Redesigning a nanobody against a bacterial nitroreductase

The target was a bacterial nitroreductase: MLDSPAVARPFPRLALRALSGLHIALYRLTRGRLGKRLARHDMLLLTTTGRHSGRPHTVPLLYLRVKGELAVIASYGGHPTHPDWYRNLLAEPHAEVQADGKSFPVIARTAEPAERPRLWALAVAEYPGYAGYQEKTDRTIPVVLLRRV

The starting binder was a nanobody, numbered here sequentially along its chain: QVQLVESGGGLVQAGGSLKVSCAASGRTFDIYSIAWFRQAPGKEREFVSGINSGGGTNYADSVKGRFTISRDNTKNTVSLQMDSLKPEDTAVYYCAASDAYLSRAWPPVLFDYWGQGTQVTVSS

Here is the predicted structure of the unmutated complex.
């Protein structure tokens, strides 16, 4: 299978906030047409509550479907620290998901150590680029389960 | 919890056809990805074909164009139509289920539920 989309590949840590803002705007403006061509039905928008600001923070993420829930990977391209959206979820696990034209509230939890190996295997099976990211960092890359509430 | 029972195995001459079926018990069959694996004596189990809950299919290169997988969620069954059978298709065929939505790769580690298998023998 091909490598994961650009969001999963390591590249320079430039202005990540600027890139995220542009990606979100493009995704929203073209949701009905461009989103279908680019996303291939495996991208969602996750809106978390900023842990410092209290304001909504939205990021596009690749996702997996398992056990009737959604799973997202806090890979941050193999960066040594967790992405802000994951840290936001640790402070406030209630969030909003937009996927396939629908928006719905979710509650997040980090996969337990016993369940993580299977979920990681699923992530690598669907997005092979993740296989290298865990090797680039000492942190255990979290797998986050999102249950619709 | 799902239980899987295969049927339809048997003996067939090379060039012939056979249909194997997998019947599932369980209220959540419609969320499972279902796959067929096979294992010949002395060999490791290998992926044959799979169908996810959305109807997406995948086939091992060795069976593409000869095998067709289908599912019927009203009967909780998955079928594998095997045409143009070859002696190297001889194996025990196992039905397996995963609660993950699979499309690109179907590794055995993602399958928690397995049937007992049905023997397919292709004579030359």
């Amino acid at each position: 299978m091909l490598d994961s989309p650009a969001v999963a590949r390591p590249f320079p840590r430039l202005a990540l906030r600027a890139l995220s803002g542009l990606h979100i705007a493009l995704y929203r403006l073209t949701r009905g047409r461009l989103g279908k061509r680019l996303a291939r039905h495996d991208m969602l928008l996750l809106t978390t509550t900023g842990r410092h600001s209290g304001r909504p923070h939205t990021v596009p993420l690749l996702y997996l479907r398992v056990k009737g829930e959604l799973a997202v990977i806090a890979s941050y391209g193999g960066h040594p620290t967790h992405p802000d959206w994951y840290r936001n979820l640790l402070a406030e696990p209630h969030a909003e998901v937009q996927a396939d034209g629908k928006s719905f509230p979710v509650i997040a939890r980090t996969a337990e150590p016993a369940e993580r190996p299977r979920l990681w295997a699923l992530a690598v099976a669907e997005y092979p680029g993740y296989a290298g990211y865990q090797e680039k960092t000492d942190r255990t890359i979290p797998v986050v389960l999102l249950r619709r509430v | 919890q799902v239980q899987l029972v295969e049927s339809g195995g048997g003996l067939v001459q090379a060039g012939g056809s056979l249909k194997v079926s997998c019947a599932a018990s369980g209220r959540t069959f419609d969320i499972y990805s279902i796959a067929w694996f096979r294992q010949a004596p002395g060999k490791e189990r290998e992926f044959v074909s799979g169908i996810n809950s959305g109807g997406g299919t995948n086939y091992a290169d060795s069976v593409k164009g000869r095998f067709t997988i289908s599912r019927d969620n009203t009967k909780n069954t998955v079928s594998l139509q095997m045409d143009s059978l070859k002696p190297e298709d001889t194996a025990v065929y196992y039905c397996a289920a995963s609660d993950a939505y699979l499309s690109r790769a179907w590794p055995p580690v993602l399958f928690d539920y397995w049937g007992q298998g049905t023997q397919v023998t292709v004579s030359s």

All structures and binding changes described here are computational predictions, not experimental observations.

The first step combined Ala100Pro and Leu110Arg in the binder's CDR3 loop, and the predicted effect was strongly negative. Ala100 had rested against the target's Val66 and Leu122. Leu110 had lain against the target's Ala121 and Leu122, with its backbone hydrogen-bonded to Arg118 on the same helix. The variant had no reliable bound structure. Proline may have strained the loop, or arginine may have brought charge onto a nonpolar patch.

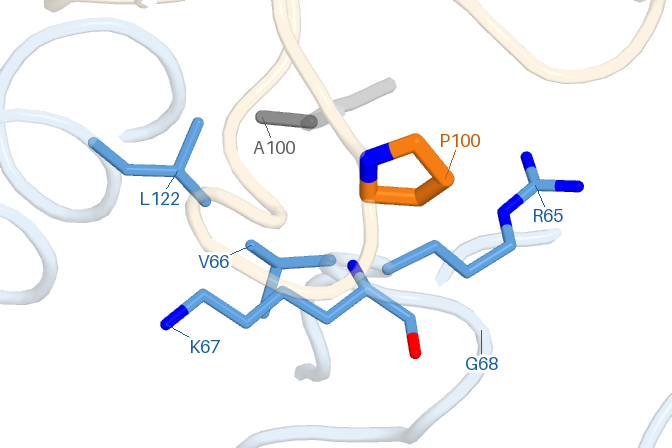
Ala100Pro overlaid on the earlier pose near target Val66 and Leu122, with the old side chain gray, the new one orange and target residues blue. These views use one predicted model apiece and draw its polar contacts as dashes; some don't hold up in repeat predictions, and the text doesn't count them.

Ala100Leu with Leu110Ser, again made from the starting design, gave a large predicted loss. No dependable pose emerged. Leucine may have been too bulky beside the target's Val66, while serine offered little to cover Ala121 and Leu122; either could have been responsible.

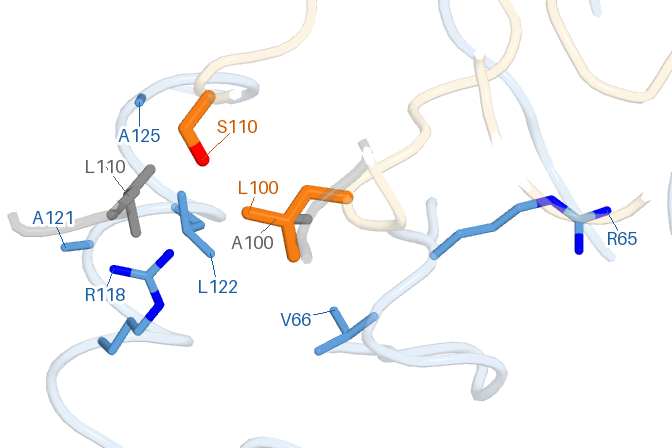
Ala100Leu and Leu110Ser with target Val66, Arg118, Ala121 and Leu122.

The next step, Leu102Gly with Leu110Val in CDR3, came out far behind in the prediction. Leu102 had only grazed the target's Leu122 and Glu126, but glycine could have loosened the loop. Valine, although nonpolar, may have lacked leucine's reach toward the helix. The binder could not be placed with confidence, so both explanations remained tentative.

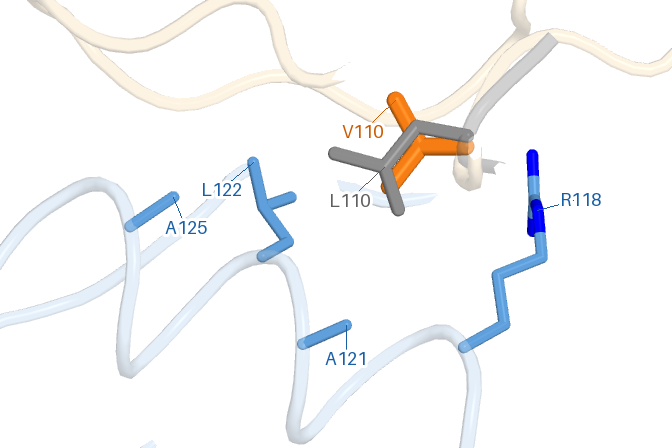
Leu110Val with target Arg118, Ala121, Leu122 and Ala125.

For Ala100Thr with Arg104Glu, the predicted loss was large. The binder's Arg104 had lain against the target's Glu126 and made hydrogen bonds with it involving backbone atoms. Glutamate there would face a like charge, and threonine would add a branched, polar group beside the target's Val66. The variant's position on the target was uncertain.

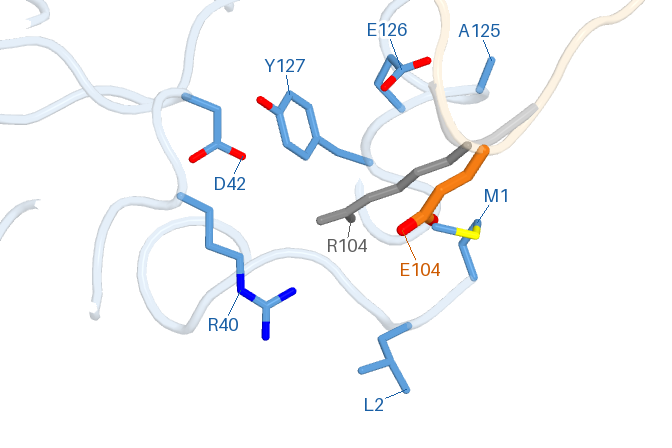
Arg104Glu overlaid on the earlier pose near target Arg40, Asp42 and Glu126.

Leu102His together with Ala105Met had a strongly negative predicted effect. The binder's Ala105 had met the target's Ala125, a pairing of small side chains that lets backbones approach closely. Methionine might have pushed them apart, or histidine might have fitted poorly near the target's Leu122, but there was no trustworthy complex to examine.

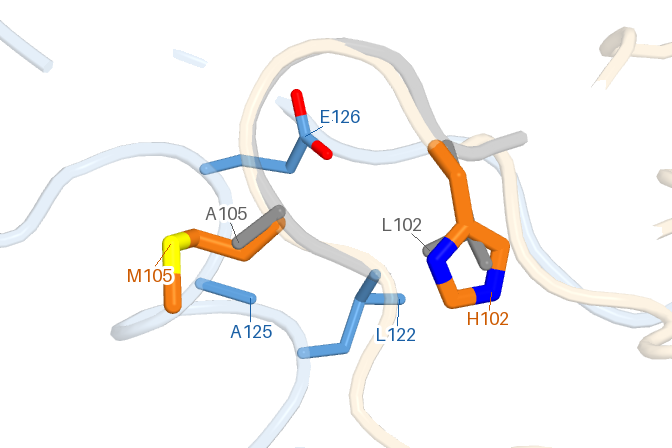
Ala105Met and Leu102His overlaid on the earlier pose near target Leu122, Ala125 and Glu126.

Val109Asp and Leu110Asp left the binder far behind in the prediction. Val109 had only brushed the target's Arg118 and Ala121. Aspartates might seem suitable near an arginine, but covering Ala121 and Leu122 with charged groups would mean stripping away their water. That cost may explain why no convincing pose was found.

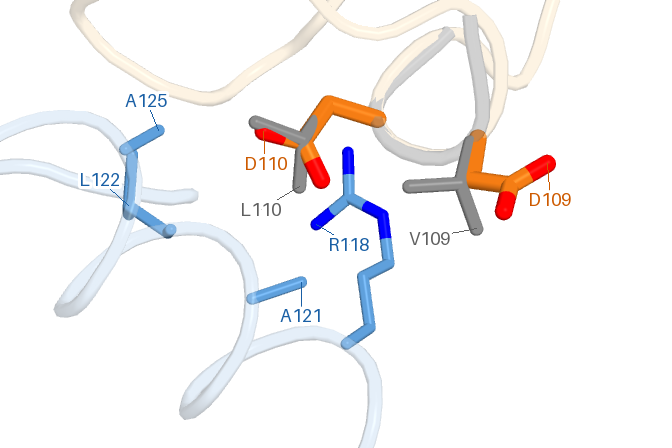
Leu110Asp and Val109Asp overlaid on the earlier pose near target Arg118, Ala121 and Leu122.

A step pairing Ala100Asn with Val109Tyr produced a large predicted loss. Asparagine would place a polar amide against the target's nonpolar Val66 and Leu122, and tyrosine a large ring beside its helix. With the binding arrangement unresolved, neither could be singled out.

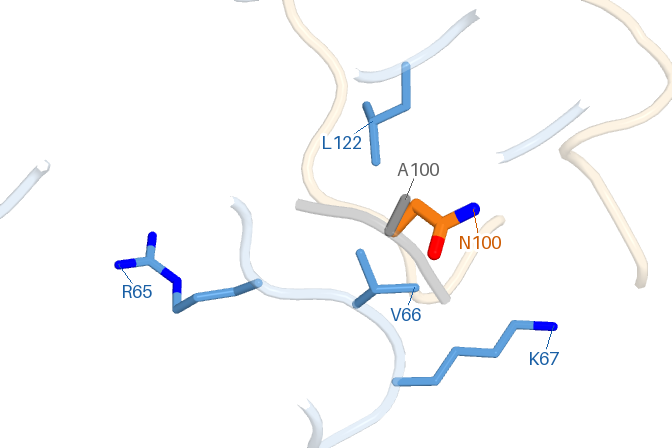
Ala100Asn with target Arg65, Val66, Lys67 and Leu122.

Val109Ile with Asp112Asn, both in CDR3, produced a predicted gain. Isoleucine touched the target's Arg118 and Ala121 as lightly as valine had. At binder position 112, a salt bridge to Arg118 became a neutral hydrogen bond. The binder's Asp99 had also paired with that arginine in the starting design, so an additional negative charge may have been unnecessary. Both changes were carried forward as the best design so far.

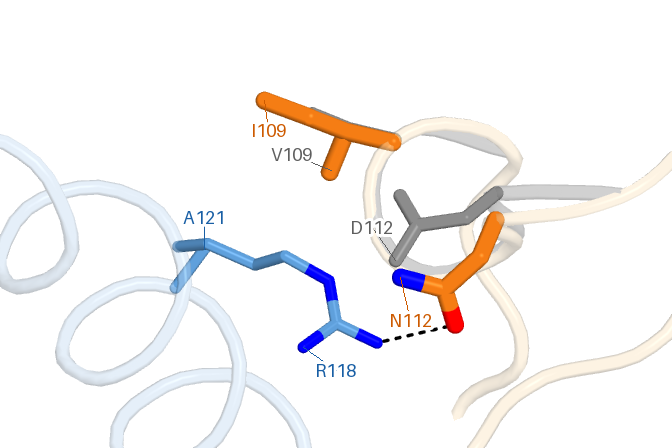
Asp112Asn and Val109Ile near target Arg118 and Ala121, with the old binder overlaid on the new pose.

Ser103Arg in CDR3 came out about level with that design in the prediction. Serine had hydrogen-bonded to the target's Glu126 through side chain and backbone. Arginine kept the backbone bond and formed salt bridges with the target's Asp42 and Glu126, but approached its positively charged Arg37. The binder's Arg104 also lost its backbone bond to Glu126, and its Pro107 lost contact with the target's Ala125. These effects apparently cancelled, and serine was retained.

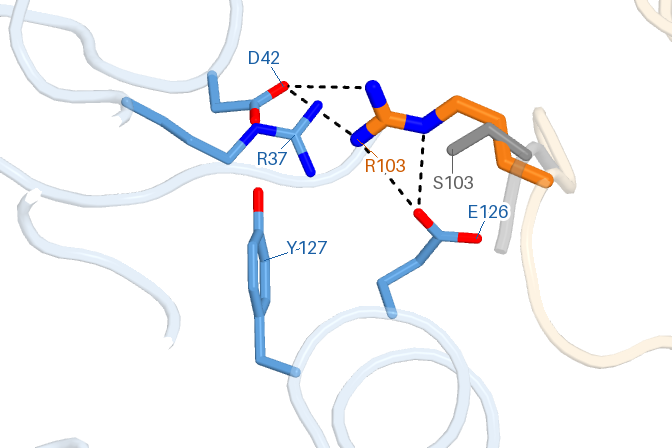
Ser103Arg with target Arg37, Asp42, Glu126 and Tyr127.

The predicted effect of Ala100Phe alone was strongly negative. The ring kept alanine's contacts with the target's Val66 and Leu122 and reached Arg118 and Leu119 as well, so no missing contact explained the loss. Phenylalanine probably crowded the space between the target's strand and helix, a reading consistent with the losses in every earlier variant that replaced this alanine.

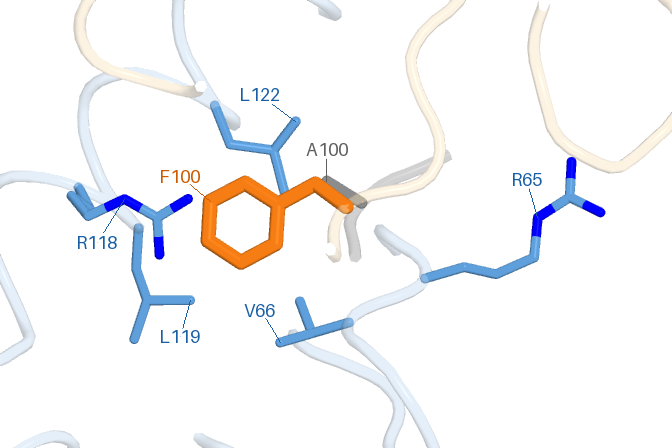
Ala100Phe with target Val66, Arg118, Leu119 and Leu122.

With Tyr101Arg and Leu102Lys, the binder fell far behind in the prediction. Tyr101 had lain against the target's Arg65, and their backbones had been hydrogen-bonded. An aromatic ring suits the flat, charged end of an arginine, whereas another arginine could repel it. Lysine also added charge near the target's Leu122. No pose was secure enough to distinguish these possibilities.

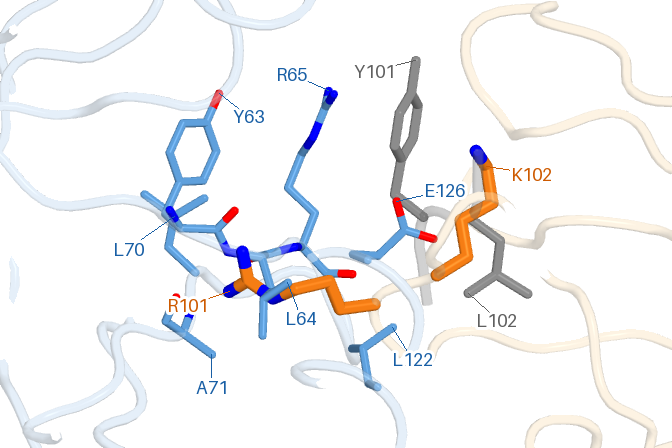
Tyr101Arg and Leu102Lys overlaid on the earlier pose near target Arg65, Leu122 and Glu126.

Phe29Glu and Tyr32Leu, in the binder's CDR1 loop, came out ahead in the prediction. Neither original residue had touched the target consistently, and Glu29 did not either, but Leu32 settled against the target's Arg65. That new contact was a plausible source of the gain, although an indirect contribution from Glu29 could not be excluded. Both changes joined the best design so far.

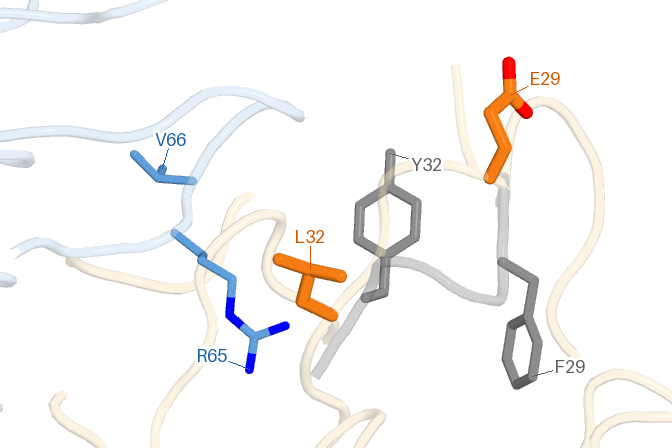
Tyr32Leu and Phe29Glu with target Arg65 and Val66.

Ile109Glu with Asn112Asp gave a predicted loss. Glutamate gave up isoleucine's light contact with the target's Arg118 and Ala121. Aspartate restored the salt bridge to Arg118, yet the binder's Ala100 lost contact with the target's Val66. The added charges may have drawn the loop away from a better fit.

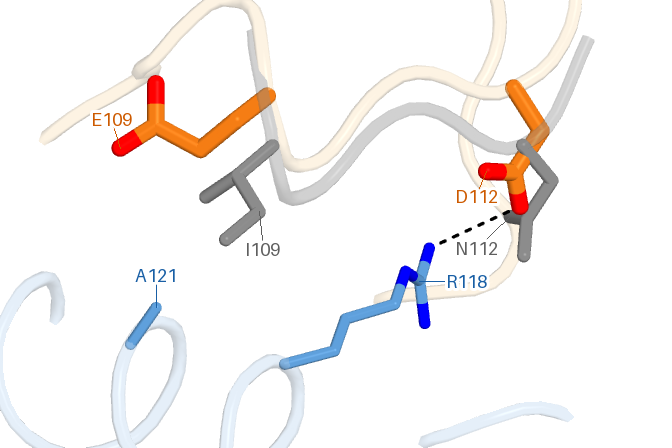
Asn112Asp and Ile109Glu with target Arg118 and Ala121.

For Asp30Gly in CDR1 with Ile109Ser, the predicted effect was roughly neutral. Glycine lost a marginal contact with the target's Gly68, while serine still skimmed Arg118 but no longer reached Ala121. Neither binder position seemed to contribute much at this stage, and the changes were not kept.

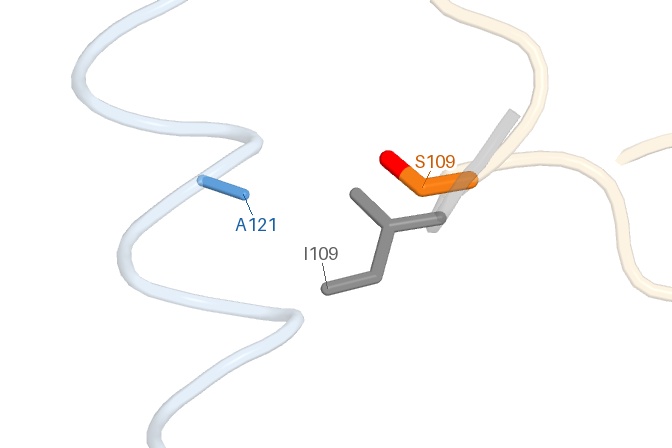
Ile109Ser beside target Ala121.

Asn112Asp on its own caused a large predicted loss. The hydrogen bond to the target's Arg118 again became a salt bridge, but the binder shifted and its Ala100 again parted from the target's Val66. This step isolated the preference for asparagine and suggested that it had contributed to the earlier gain with Val109Ile. The salt bridge apparently came at the expense of the surrounding fit. The loss was milder when Glu109 was also present, which the contacts did not explain.

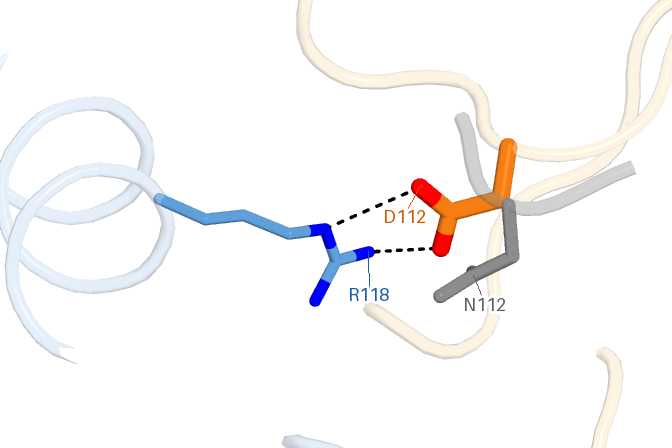
Asn112Asp beside target Arg118.

Leu102Val, made alone, had a positive predicted effect. Leucine had grazed the target's Leu122 and Glu126, whereas valine grazed only Leu122. Further along the binder's loop, Ile109 now sat firmly against the target's Arg118 and Ala121. A shorter, still nonpolar side chain may have let the loop settle closer, without the flexibility of glycine or the polarity of histidine and lysine. The change was kept.

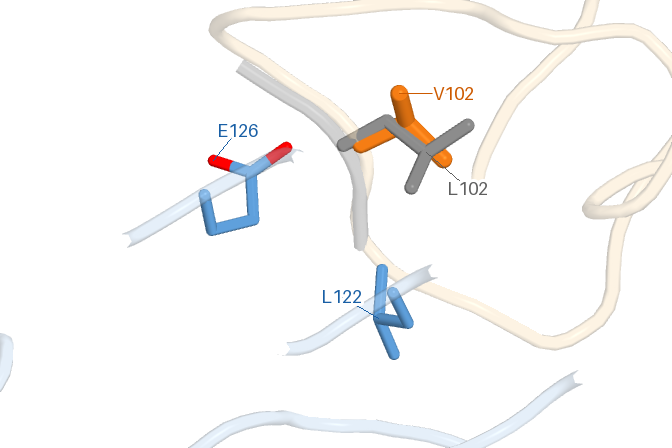
Leu102Val near target Leu122 and Glu126, with the old binder overlaid on the new pose.

The best design overall carried Phe29Glu, Tyr32Leu, Leu102Val, Val109Ile and Asp112Asn. It came out far ahead of the start in the prediction, with a confidently modelled interface.

Its sequence was: QVQLVESGGGLVQAGGSLKVSCAASGRTEDILSIAWFRQAPGKEREFVSGINSGGGTNYADSVKGRFTISRDNTKNTVSLQMDSLKPEDTAVYYCAASDAYVSRAWPPILFNYWGQGTQVTVSS

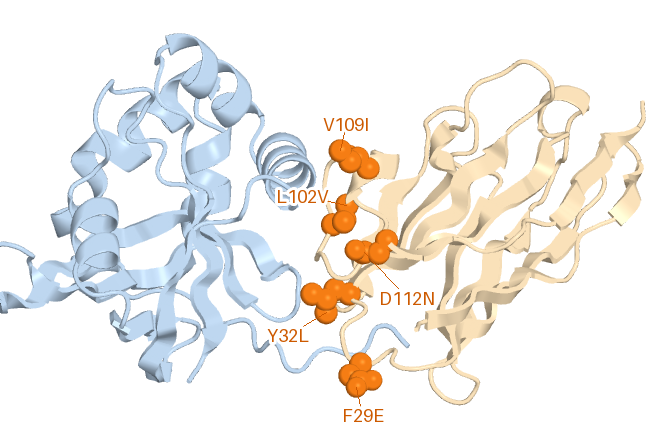
The final complex, with the target pale blue, the binder pale orange and side chains that differ from the start shown as orange spheres.

On this target, the predictions favored a CDR3 that bridged the Arg65 to Lys67 segment and the helix running from Arg118 to Glu126. The binder's Asp99 and Tyr101 held that segment through backbone hydrogen bonds, while Tyr101 and the CDR1 residue Leu32 covered the target's Arg65. Along the helix, the target's Arg118 took a salt bridge from Asp99 and hydrogen bonds from Asn112 and the Leu110 backbone, and its Glu126 was met by Ser103 and Arg104. The favored nonpolar residues on the binder were small alanines at 100 and 105, a compact valine at 102, leucine at 110 and, less strictly, isoleucine at 109.

The predictions most clearly disfavored phenylalanine at binder position 100 and aspartate at 112. Replacing Tyr101, Arg104, Ala105 or Leu110 also looked risky, although each was tested only alongside another change. Added bulk and extra salt bridges were not rewarded where they appeared to disturb the close fit of the loop.